# Mutating a nanobody against a GatB/YqeY domain protein

The target is a GatB/YqeY domain-containing protein from a Deltaproteobacteria bacterium.

Target sequence: MALKSRLEDELKKALKARETSRLNAIREIIGALNYAELNKSGDQAGPLSKQEETQVLSKLKKRHQESIEAFEKGNRPELAAKEKAELLVIEEFLPAGMSAEEITQMVREAIAGLGVKGMKEMGRVMAALKDKYVGRADGKVVSEEVKRQLSELAGS

Starting nanobody, numbered sequentially along the chain: QVQLVESGGGSVQPGESLRLSCQASGRSVSISPMAWYRQAPGKQRELVARIVVNGATDYGDSAWGRFTISRDNTRNTVYLQMTSLNVEDTAVYYCNGRGVSFANMVSLVDYWGRGTQVTVSS

In silico complex, binder last:
Amino acid sequence: MALKSRLEDELKKALKARETSRLNAIREIIGALNYAELNKSGDQAGPLSKQEETQVLSKLKKRHQESIEAFEKGNRPELAAKEKAELLVIEEFLPAGMSAEEITQMVREAIAGLGVKGMKEMGRVMAALKDKYVGRADGKVVSEEVKRQLSELAGS
Amino acid sequence: QVQLVESGGGSVQPGESLRLSCQASGRSVSISPMAWYRQAPGKQRELVARIVVNGATDYGDSAWGRFTISRDNTRNTVYLQMTSLNVEDTAVYYCNGRGVSFANMVSLVDYWGRGTQVTVSS
């Protein structure tokens, strides 16, 4: 089911059930998706792709994670708990995380597709991957796998 | 729902200027982006200018360098300043905006004004 159709259904359920935290999180997601779509211009105008939707959700997740850390550091556990509840709702709409095997394959395909041969080109590989792993994998994990595979090429 | 009302059209001579206004009214104040399109007799409707949420602008080829779109967010109004008009600019000019559908409060839909006539003749 398309993401906006899921959000419409979940919005109705949350309103009917009077689930305030869930309702707030769903409204935030809808607003962020609409904001991203409305900022597309020129040849890029139109509905968001699934990749673009994932990028929006991943940004929201990161902002909530940062807020949780700040509230815990500031000894505001009640505010951190509110952020955590909303983060759980956002995570319901993100695609499943990538396995180690999926990350290895994604990196292999990017290196092959770019035709790169060594560590000096790591920046090009990371740039090509950014939109593919955001929200599904930790960037540190992806960068370590890129380093590993590029090192193997250079050693061959 | 949302109403878009154009004003400022009229008849002018070549080389003169006009300023079109489009005011968005209605329940939603989140109408953006906003754009001007035009349609001359016997031609397809074409983009003249667009301003998106973050203020970035696009211009159609026919408007490049002569027309300027601007926006007053406090008044929900978009303007099209047209300069150096020529007879090929004669058309009905339509205001367009995107906003949330009141049917589901999720989807984005287009809203259109009724248009304002601009006539350039010697």
């Amino acid at each position: 089911m398309a993401l906006k159709s899921r959000l419409e259904d979940e919005l109705k359920k949350a309103l009917k059930a009077r689930e305030t935290s869930r309702l707030n999180a769903i409204r935030e997601i809808i607003g962020a998706l609409n904001y991203a779509e409305l900022n597309k211009s020129g040849d890029q105008a139109g509905p968001l792709s699934k990749q673009e939707e994932t990028q929006v959700l991943s940004k929201l997740k990161k902002r909530h994670q940062e807020s949780i850390e700040a509230f815990e550091k500031g000894n505001r556990p009640e505010l951190a708990a509110k952020e955590k509840a909303e983060l759980l709702v956002i995570e319901e709409f993100l695609p499943a995380g990538m396995s180690a095997e999926e990350i290895t394959q994604m990196v292999r395909e990017a290196i092959a597709g770019l035709g790169v041969k060594g560590m000096k080109e790591m920046g090009r590989v990371m740039a090509a991957l950014k939109d593919k792993y955001v929200g599904r994998a930790d960037g540190k994990v992806v960068s370590e796998e890129v380093k590993r595979q590029l090192s193997e090429l250079a050693g061959s | 729902q949302v109403q878009l009302v154009e004003s400022g059209g009229g008849s002018v001579q070549p080389g003169e200027s006009l300023r079109l206004s489009c005011q968005a009214s209605g329940r939603s104040v989140s109408i953006s982006p906003m754009a001007w399109y035009r349609q001359a007799p016997g031609k397809q409707r074409e983009l003249v200018a667009r301003i998106v949420v973050n203020g970035a602008t696009d211009y159609g080829d026919s408007a490049w360098g002569r027309f300027t779109i601007s926006r007053d967010n406090t008044r929900n109004t978009v303007y099209l300043q047209m300069t150096s008009l020529n007879v090929e600019d004669t058309a009905v000019y339509y205001c367009n905006g995107r906003g949330v559908s009141f049917a589901n409060m999720v989807s984005l839909v287009d809203y259109w004004g009724r248009g304002t006539q601009v006539t350039v003749s010697s």

Every structure and outcome here is computed, and none is confirmed by experiment.

## Trial 1: Arg33, Pro102, Phe106

What happens to target engagement when the nanobody has arginine in place of Pro33, proline in place of Phe102 and phenylalanine in place of Val106? It is predicted to become much stronger.

In CDR3, Val106 touches target Lys4 and Glu8, with a backbone hydrogen bond to Asn34. Phe106 instead lies against target Leu7, Glu8, Leu11 and Ile30, a largely hydrophobic helical patch that plausibly suits a big ring. Arg33 keeps proline's contact with target Leu38, while position 102 has no lasting contact before or after. Binder Arg50, Val53 and Val100 also gain contacts. The mutations share the credit, and this design becomes the reference, the one that new mutations build on and are compared with.

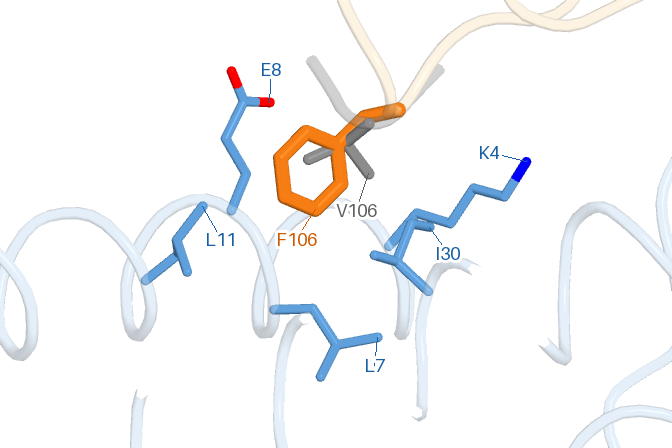
Phenylalanine (orange) in place of Val106 (gray), with target Leu7, Glu8, Leu11 and Ile30 in blue. In every panel, a dashed line is a polar contact in that particular model; only those that persist from model to model count as bonds in the text.

## Trial 2: Leu33, Tyr53, Met99

Do leucine in place of Arg33, tyrosine in place of Val53 and methionine in place of Gly99 weaken the interaction? Yes, the predicted interaction is far weaker.

In the reference, Val53 nestles against target Tyr35 and Leu38, and Arg33 and Gly99 border that same leucine. Two larger side chains may crowd this spot, but the variant has no reliable placement to inspect.

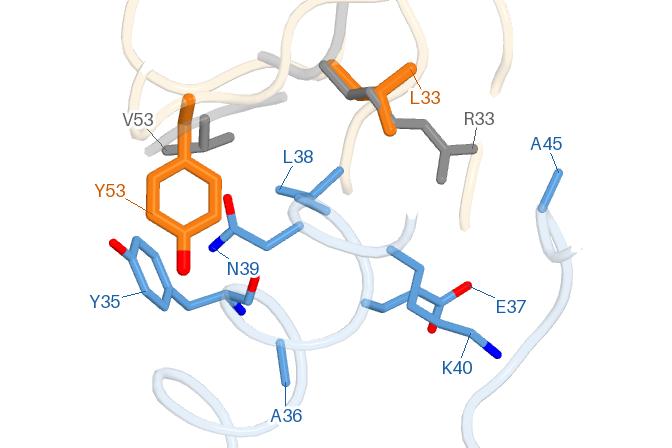
Tyr53 and Leu33 overlaid on the reference pose, near target Tyr35, Leu38 and Asn39.

## Trial 3: Leu33, Thr52, Leu54

If built, would a variant with leucine in place of Arg33, threonine in place of Val52 and leucine in place of Asn54 beat the reference? Probably not; it is expected to fall far short.

Val52 and Asn54 in CDR2 both touch target Asn39, and Asn54 hydrogen-bonds to it. Leucine's side chain cannot form such bonds, which may contribute, though the new pose is uncertain.

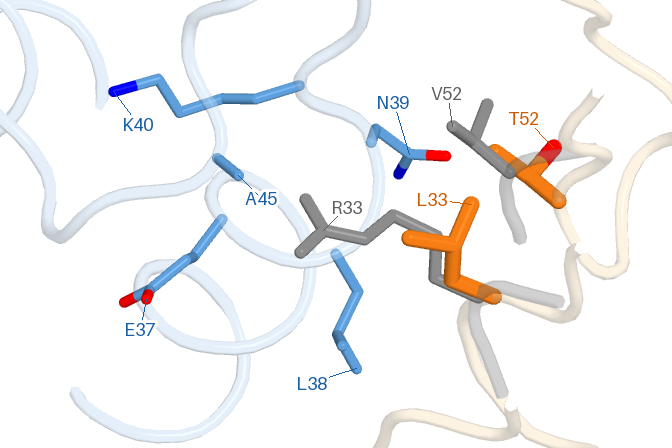
Leu33 and Thr52 overlaid on the reference pose, near target Leu38, Asn39 and Lys40.

## Trial 4: Thr58, Tyr105, Trp108

Is binding better or worse with threonine in place of Asp58, tyrosine in place of Met105 and tryptophan in place of Leu108? Worse; predicted binding drops sharply.

Asp58 meets the target loop at Ser41 and Gly42, Met105 touches target Leu11, and Leu108 rests on target Asn34, Glu37 and Leu38. Two bulky rings may not fit against the helices, but no dependable pose emerges to show this.

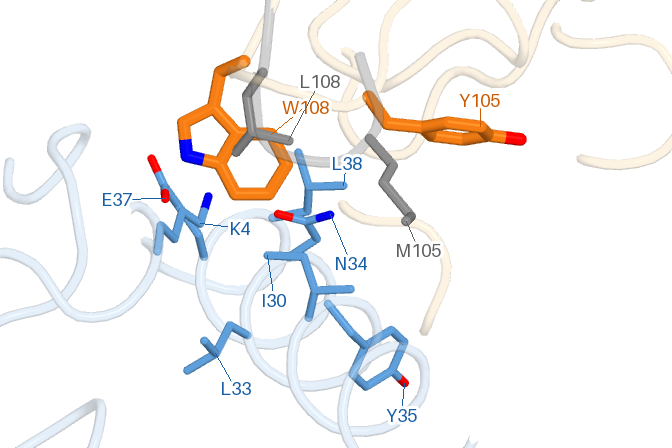
Tyr105 and Trp108 overlaid on the reference pose, near target Ile30, Asn34 and Glu37.

## Trial 5: Ser54, Leu100, Arg108

What is the binding outcome of serine in place of Asn54, leucine in place of Val100 and arginine in place of Leu108? A large predicted reduction.

Serine may be too short to reproduce asparagine's bonding to target Asn39. Val100 and Leu108 both lean on target Asn34, where extra bulk and charge could disturb the fit. The variant's placement is too uncertain to check either idea.

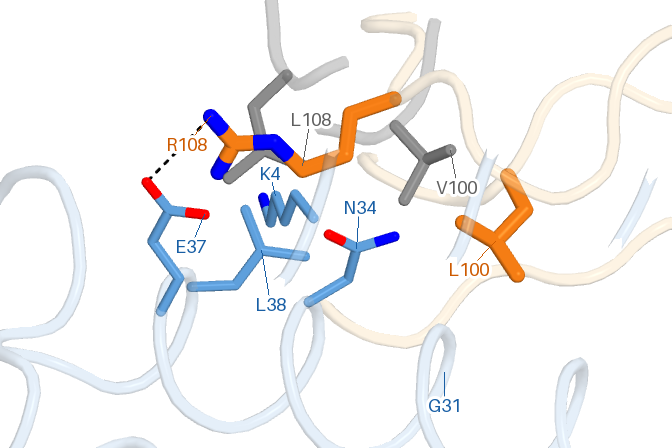
Arg108 and Leu100, with target Asn34, Glu37 and Leu38.

## Trial 6: Leu33, Asn50

How does engagement respond to leucine in place of Arg33 and asparagine in place of Arg50? It is predicted to weaken.

The nanobody adopts a different pose. Position 33 leaves target Leu38 for Ser67, Ala70 and Phe71. Position 50 gives up its hydrogen bond to the target Gly42 backbone and only grazes Glu66 and Ala70. One or both long polar side chains may help hold the original pose.

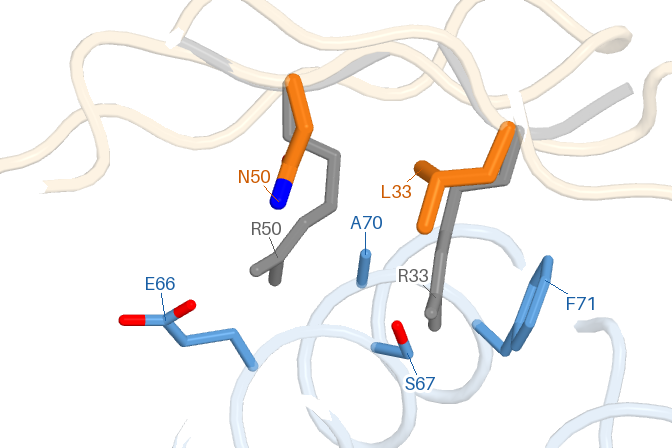
Leu33 and Asn50 near target Glu66, Ser67, Ala70 and Phe71, with the reference overlaid on the new pose.

## Trial 7: Thr52, Pro100, Ile108

Is the interaction weakened by threonine in place of Val52, proline in place of Val100 and isoleucine in place of Leu108? Yes, the modelled interaction weakens.

Thr52 adds a hydrogen bond to target Asn39, and Pro100 still touches target Asn34. However, Ile108 lacks leucine's contact with target Glu37, and binder Arg50 and Val53 lose hydrogen bonds. These losses seem to outweigh the new bond.

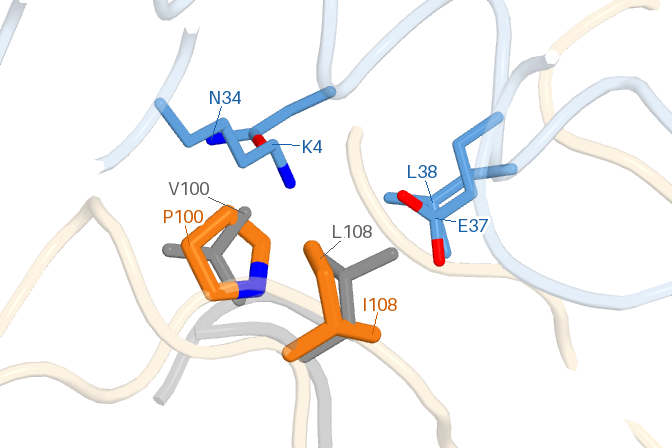
Ile108 and Pro100, with target Asn34, Glu37 and Leu38.

## Trial 8: Tyr50, Met106

Would a nanobody with tyrosine in place of Arg50 and methionine in place of Phe106 outdo the reference? Probably not; its predicted binding falls well short.

The mutations remove both the arginine that bonds to target Gly42 and the ring covering the hydrophobic patch. Without a trustworthy pose, it is unclear which matters more.

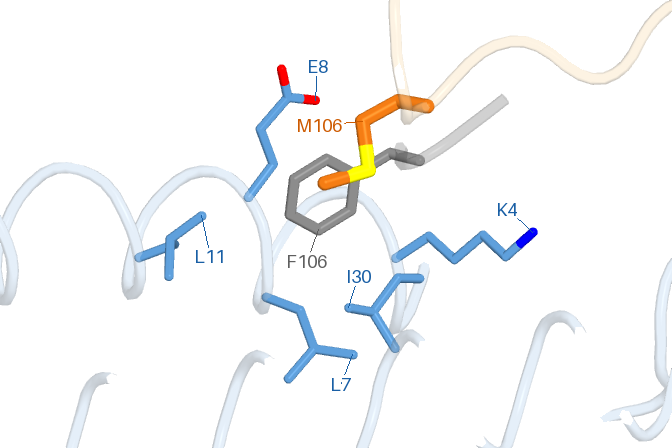
Met106 overlaid on the reference pose, near target Leu7, Leu11 and Ile30.

## Trial 9: Thr31, Tyr58

Should someone ordering threonine in place of Ile31 and tyrosine in place of Asp58 expect better or worse binding? Better; predicted binding improves.

Asp58 touches target Ser41 and hydrogen-bonds to the Gly42 backbone. Tyr58 trades that bond for broader contact along target Ser41, Gly42 and Asp43, and binder Arg50 and Val52 also gain contact with that serine. A flat ring may suit this loop, and removing a negative charge near target Asp43 could help. Position 31 only brushes target Leu38 either way, though its effect is not isolated. Both mutations enter the reference.

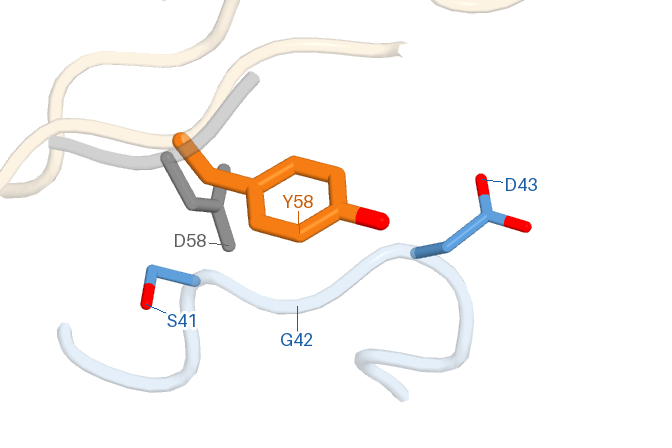
Tyrosine in place of Asp58, with target Ser41, Gly42 and Asp43.

## Trial 10: Leu32, Gln50, Lys107

What comes of leucine in place of Ser32, glutamine in place of Arg50 and lysine in place of Ser107? An improvement in predicted binding.

Gln50, polar but uncharged, still touches target Ser41 and bonds to the Gly42 backbone, though arginine's bond to target Ser41 is gone. Binder Arg33 loses a bond to the target Glu37 backbone, and positions 32 and 107 make no consistent contact before or after. The contacts do not explain the gain. All three mutations are carried forward.

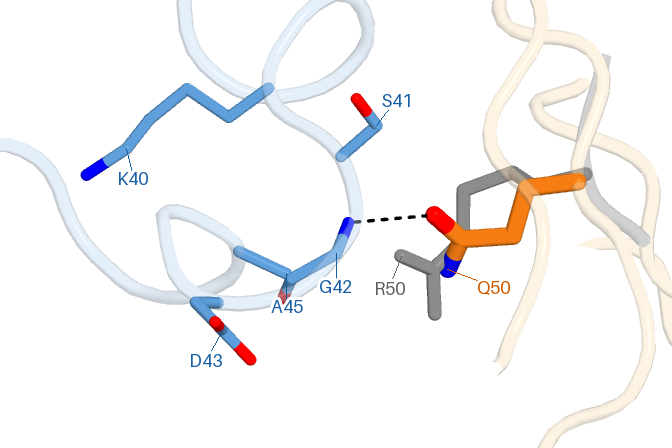
Glutamine in place of Arg50, with target Lys40, Ser41 and Gly42.

## Trial 11: Asp58, Pro106, Arg108

What do aspartate in place of Tyr58, proline in place of Phe106 and arginine in place of Leu108 mean for engagement? It is predicted to be much weaker.

The side chains resting on the target's loop, hydrophobic patch and Asn34 to Leu38 stretch all change at once, and proline may also distort CDR3. No reliable pose is found, so the causes cannot be separated.

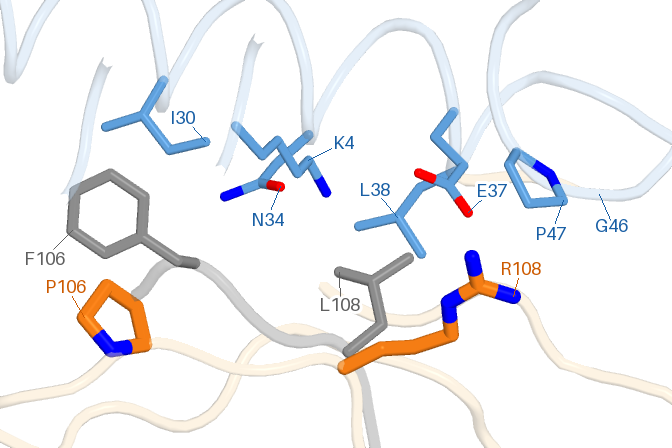
Pro106 and Arg108 overlaid on the reference pose, near target Ile30, Asn34 and Glu37.

## Trial 12: Thr52, Ser58, Ile100

Do threonine in place of Val52, serine in place of Tyr58 and isoleucine in place of Val100 loosen the interaction? Yes, the computed loss is large.

Small Ser58 only skims target Gly42, where tyrosine covers both Ser41 and Gly42. Thr52 bonds to target Asn39 but leaves Ser41, and binder Gln50 shifts its bond from target Gly42 to Lys40. Ile100 stays on target Asn34, so poorer coverage of the loop is a plausible cause.

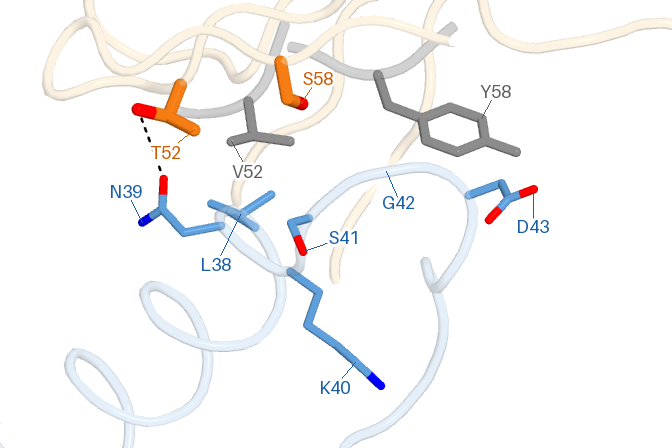
Thr52 and Ser58, with target Asn39, Ser41 and Gly42.

## Trial 13: Tyr33, Met106

Would tyrosine in place of Arg33 and methionine in place of Phe106 beat the reference? Probably not; the variant is expected to bind less well.

Arg33 rests on target Leu38 and hydrogen-bonds to the Lys40 backbone, whereas Tyr33 hardly reaches either. Met106 keeps target Glu8 and Ile30 and adds Lys4, but loses Leu7 and Leu11. A flexible chain seems to fill this patch less well than a ring, although either mutation could be responsible.

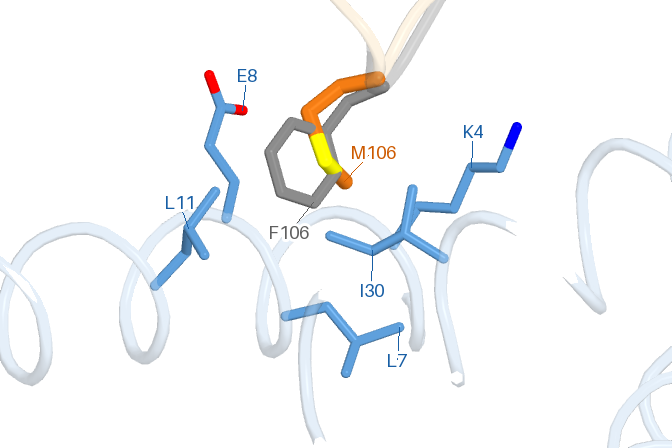
Methionine in place of Phe106, with target Lys4, Leu7, Glu8, Leu11 and Ile30.

## Trial 14: Arg50, Ser58, Ile100

Does a variant with arginine in place of Gln50, serine in place of Tyr58 and isoleucine in place of Val100 bind better or worse? Worse; predicted binding drops.

Arg50 and Ser58 both hydrogen-bond to the target Gly42 backbone, and Ile100 still meets target Asn34. Yet neither 50 nor 58 now lies against target Ser41, and binder Arg33 loses its bond to target Lys40. Hydrogen bonding apparently does not replace close contact along this loop.

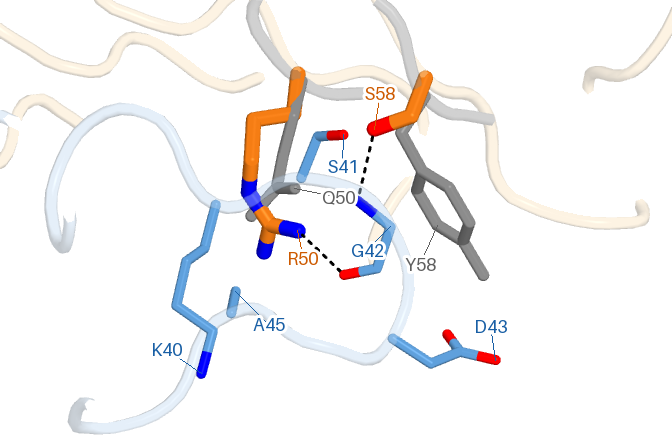
Arg50 and Ser58, with target Lys40, Ser41 and Gly42.

## Trial 15: Gln52, Ile98

What is the effect on binding of glutamine in place of Val52 and isoleucine in place of Arg98? No meaningful shift is predicted.

Gln52 stays on target Asn39 and exchanges contact with Ser41 for a bond to the Lys40 backbone. Ile98 touches target Leu38 as arginine does, suggesting that charge is dispensable here. Binder Arg33, Gln50 and Tyr58 swap partners, and the changes appear to balance. The reference stays as it is.

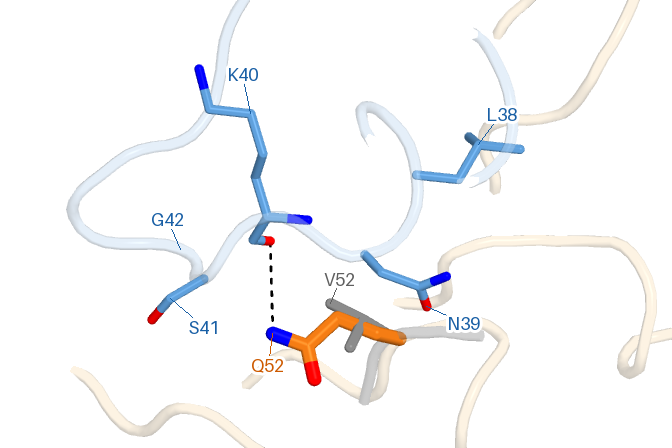
Glutamine in place of Val52, with target Asn39, Lys40 and Ser41.

## Trial 16: Thr52, Tyr106

How does engagement change with threonine in place of Val52 and tyrosine in place of Phe106? It is predicted to weaken greatly.

Tyr106 keeps target Glu8, Leu11 and Ile30 and gains a backbone hydrogen bond with Lys4, but loses Leu7. Its hydroxyl may be costly in such greasy surroundings. Thr52 also loses target Ser41, and binder Arg33 its bond to target Lys40, so tyrosine cannot take sole blame.

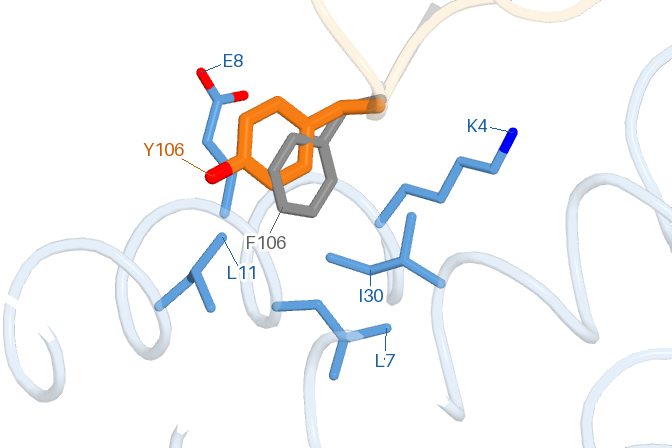
Tyrosine in place of Phe106, with target Lys4, Leu7, Glu8, Leu11 and Ile30.

## The resulting design

The best design comes from trial 10. It carries Thr31, Leu32, Arg33, Gln50, Tyr58, Pro102, Phe106 and Lys107, and is predicted to bind far better than the start, with moderate confidence in the modelled interface.

Final sequence: QVQLVESGGGSVQPGESLRLSCQASGRSVSTLRMAWYRQAPGKQRELVAQIVVNGATYYGDSAWGRFTISRDNTRNTVYLQMTSLNVEDTAVYYCNGRGVSPANMFKLVDYWGRGTQVTVSS

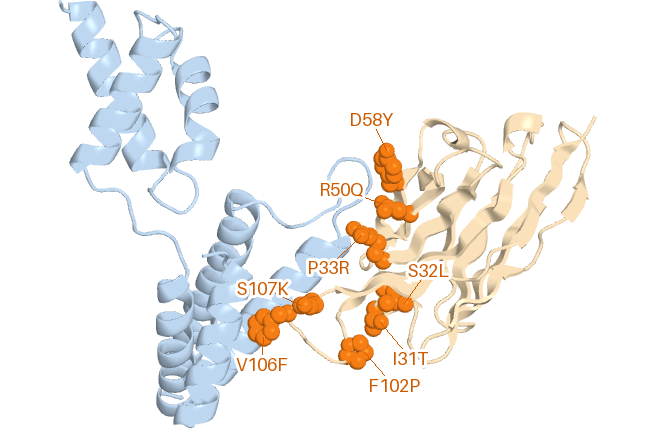
The final complex, with the target pale blue, the binder pale orange and mutated side chains as orange spheres.

## What this target wants from a binder

Because the mutations come in groups, each preference is an inference. On the target's Leu7, Leu11 and Ile30 patch, the predictions favor a nonpolar ring, Phe106, with Met105 alongside.

Along the target helix from Asn34 to Asn39, they favor modest aliphatic side chains at binder Val53, Val100 and Leu108, with a small amide at Asn54. Long, polar Arg33 spans target Leu38 and the Lys40 backbone, while binder position 98 appears to accept arginine or isoleucine.

At the target's Ser41 and Gly42 loop, they favor a broad ring at binder position 58 and a long hydrogen-bond donor at 50, with valine or glutamine at 52.

The predictions go against designs with serine at 58, threonine at 52, leucine or tyrosine at 33, added bulk against the helix, or any tested replacement for Phe106 or Leu108. Above all, they favor keeping close contact across all three regions, which an extra hydrogen bond does not reliably replace.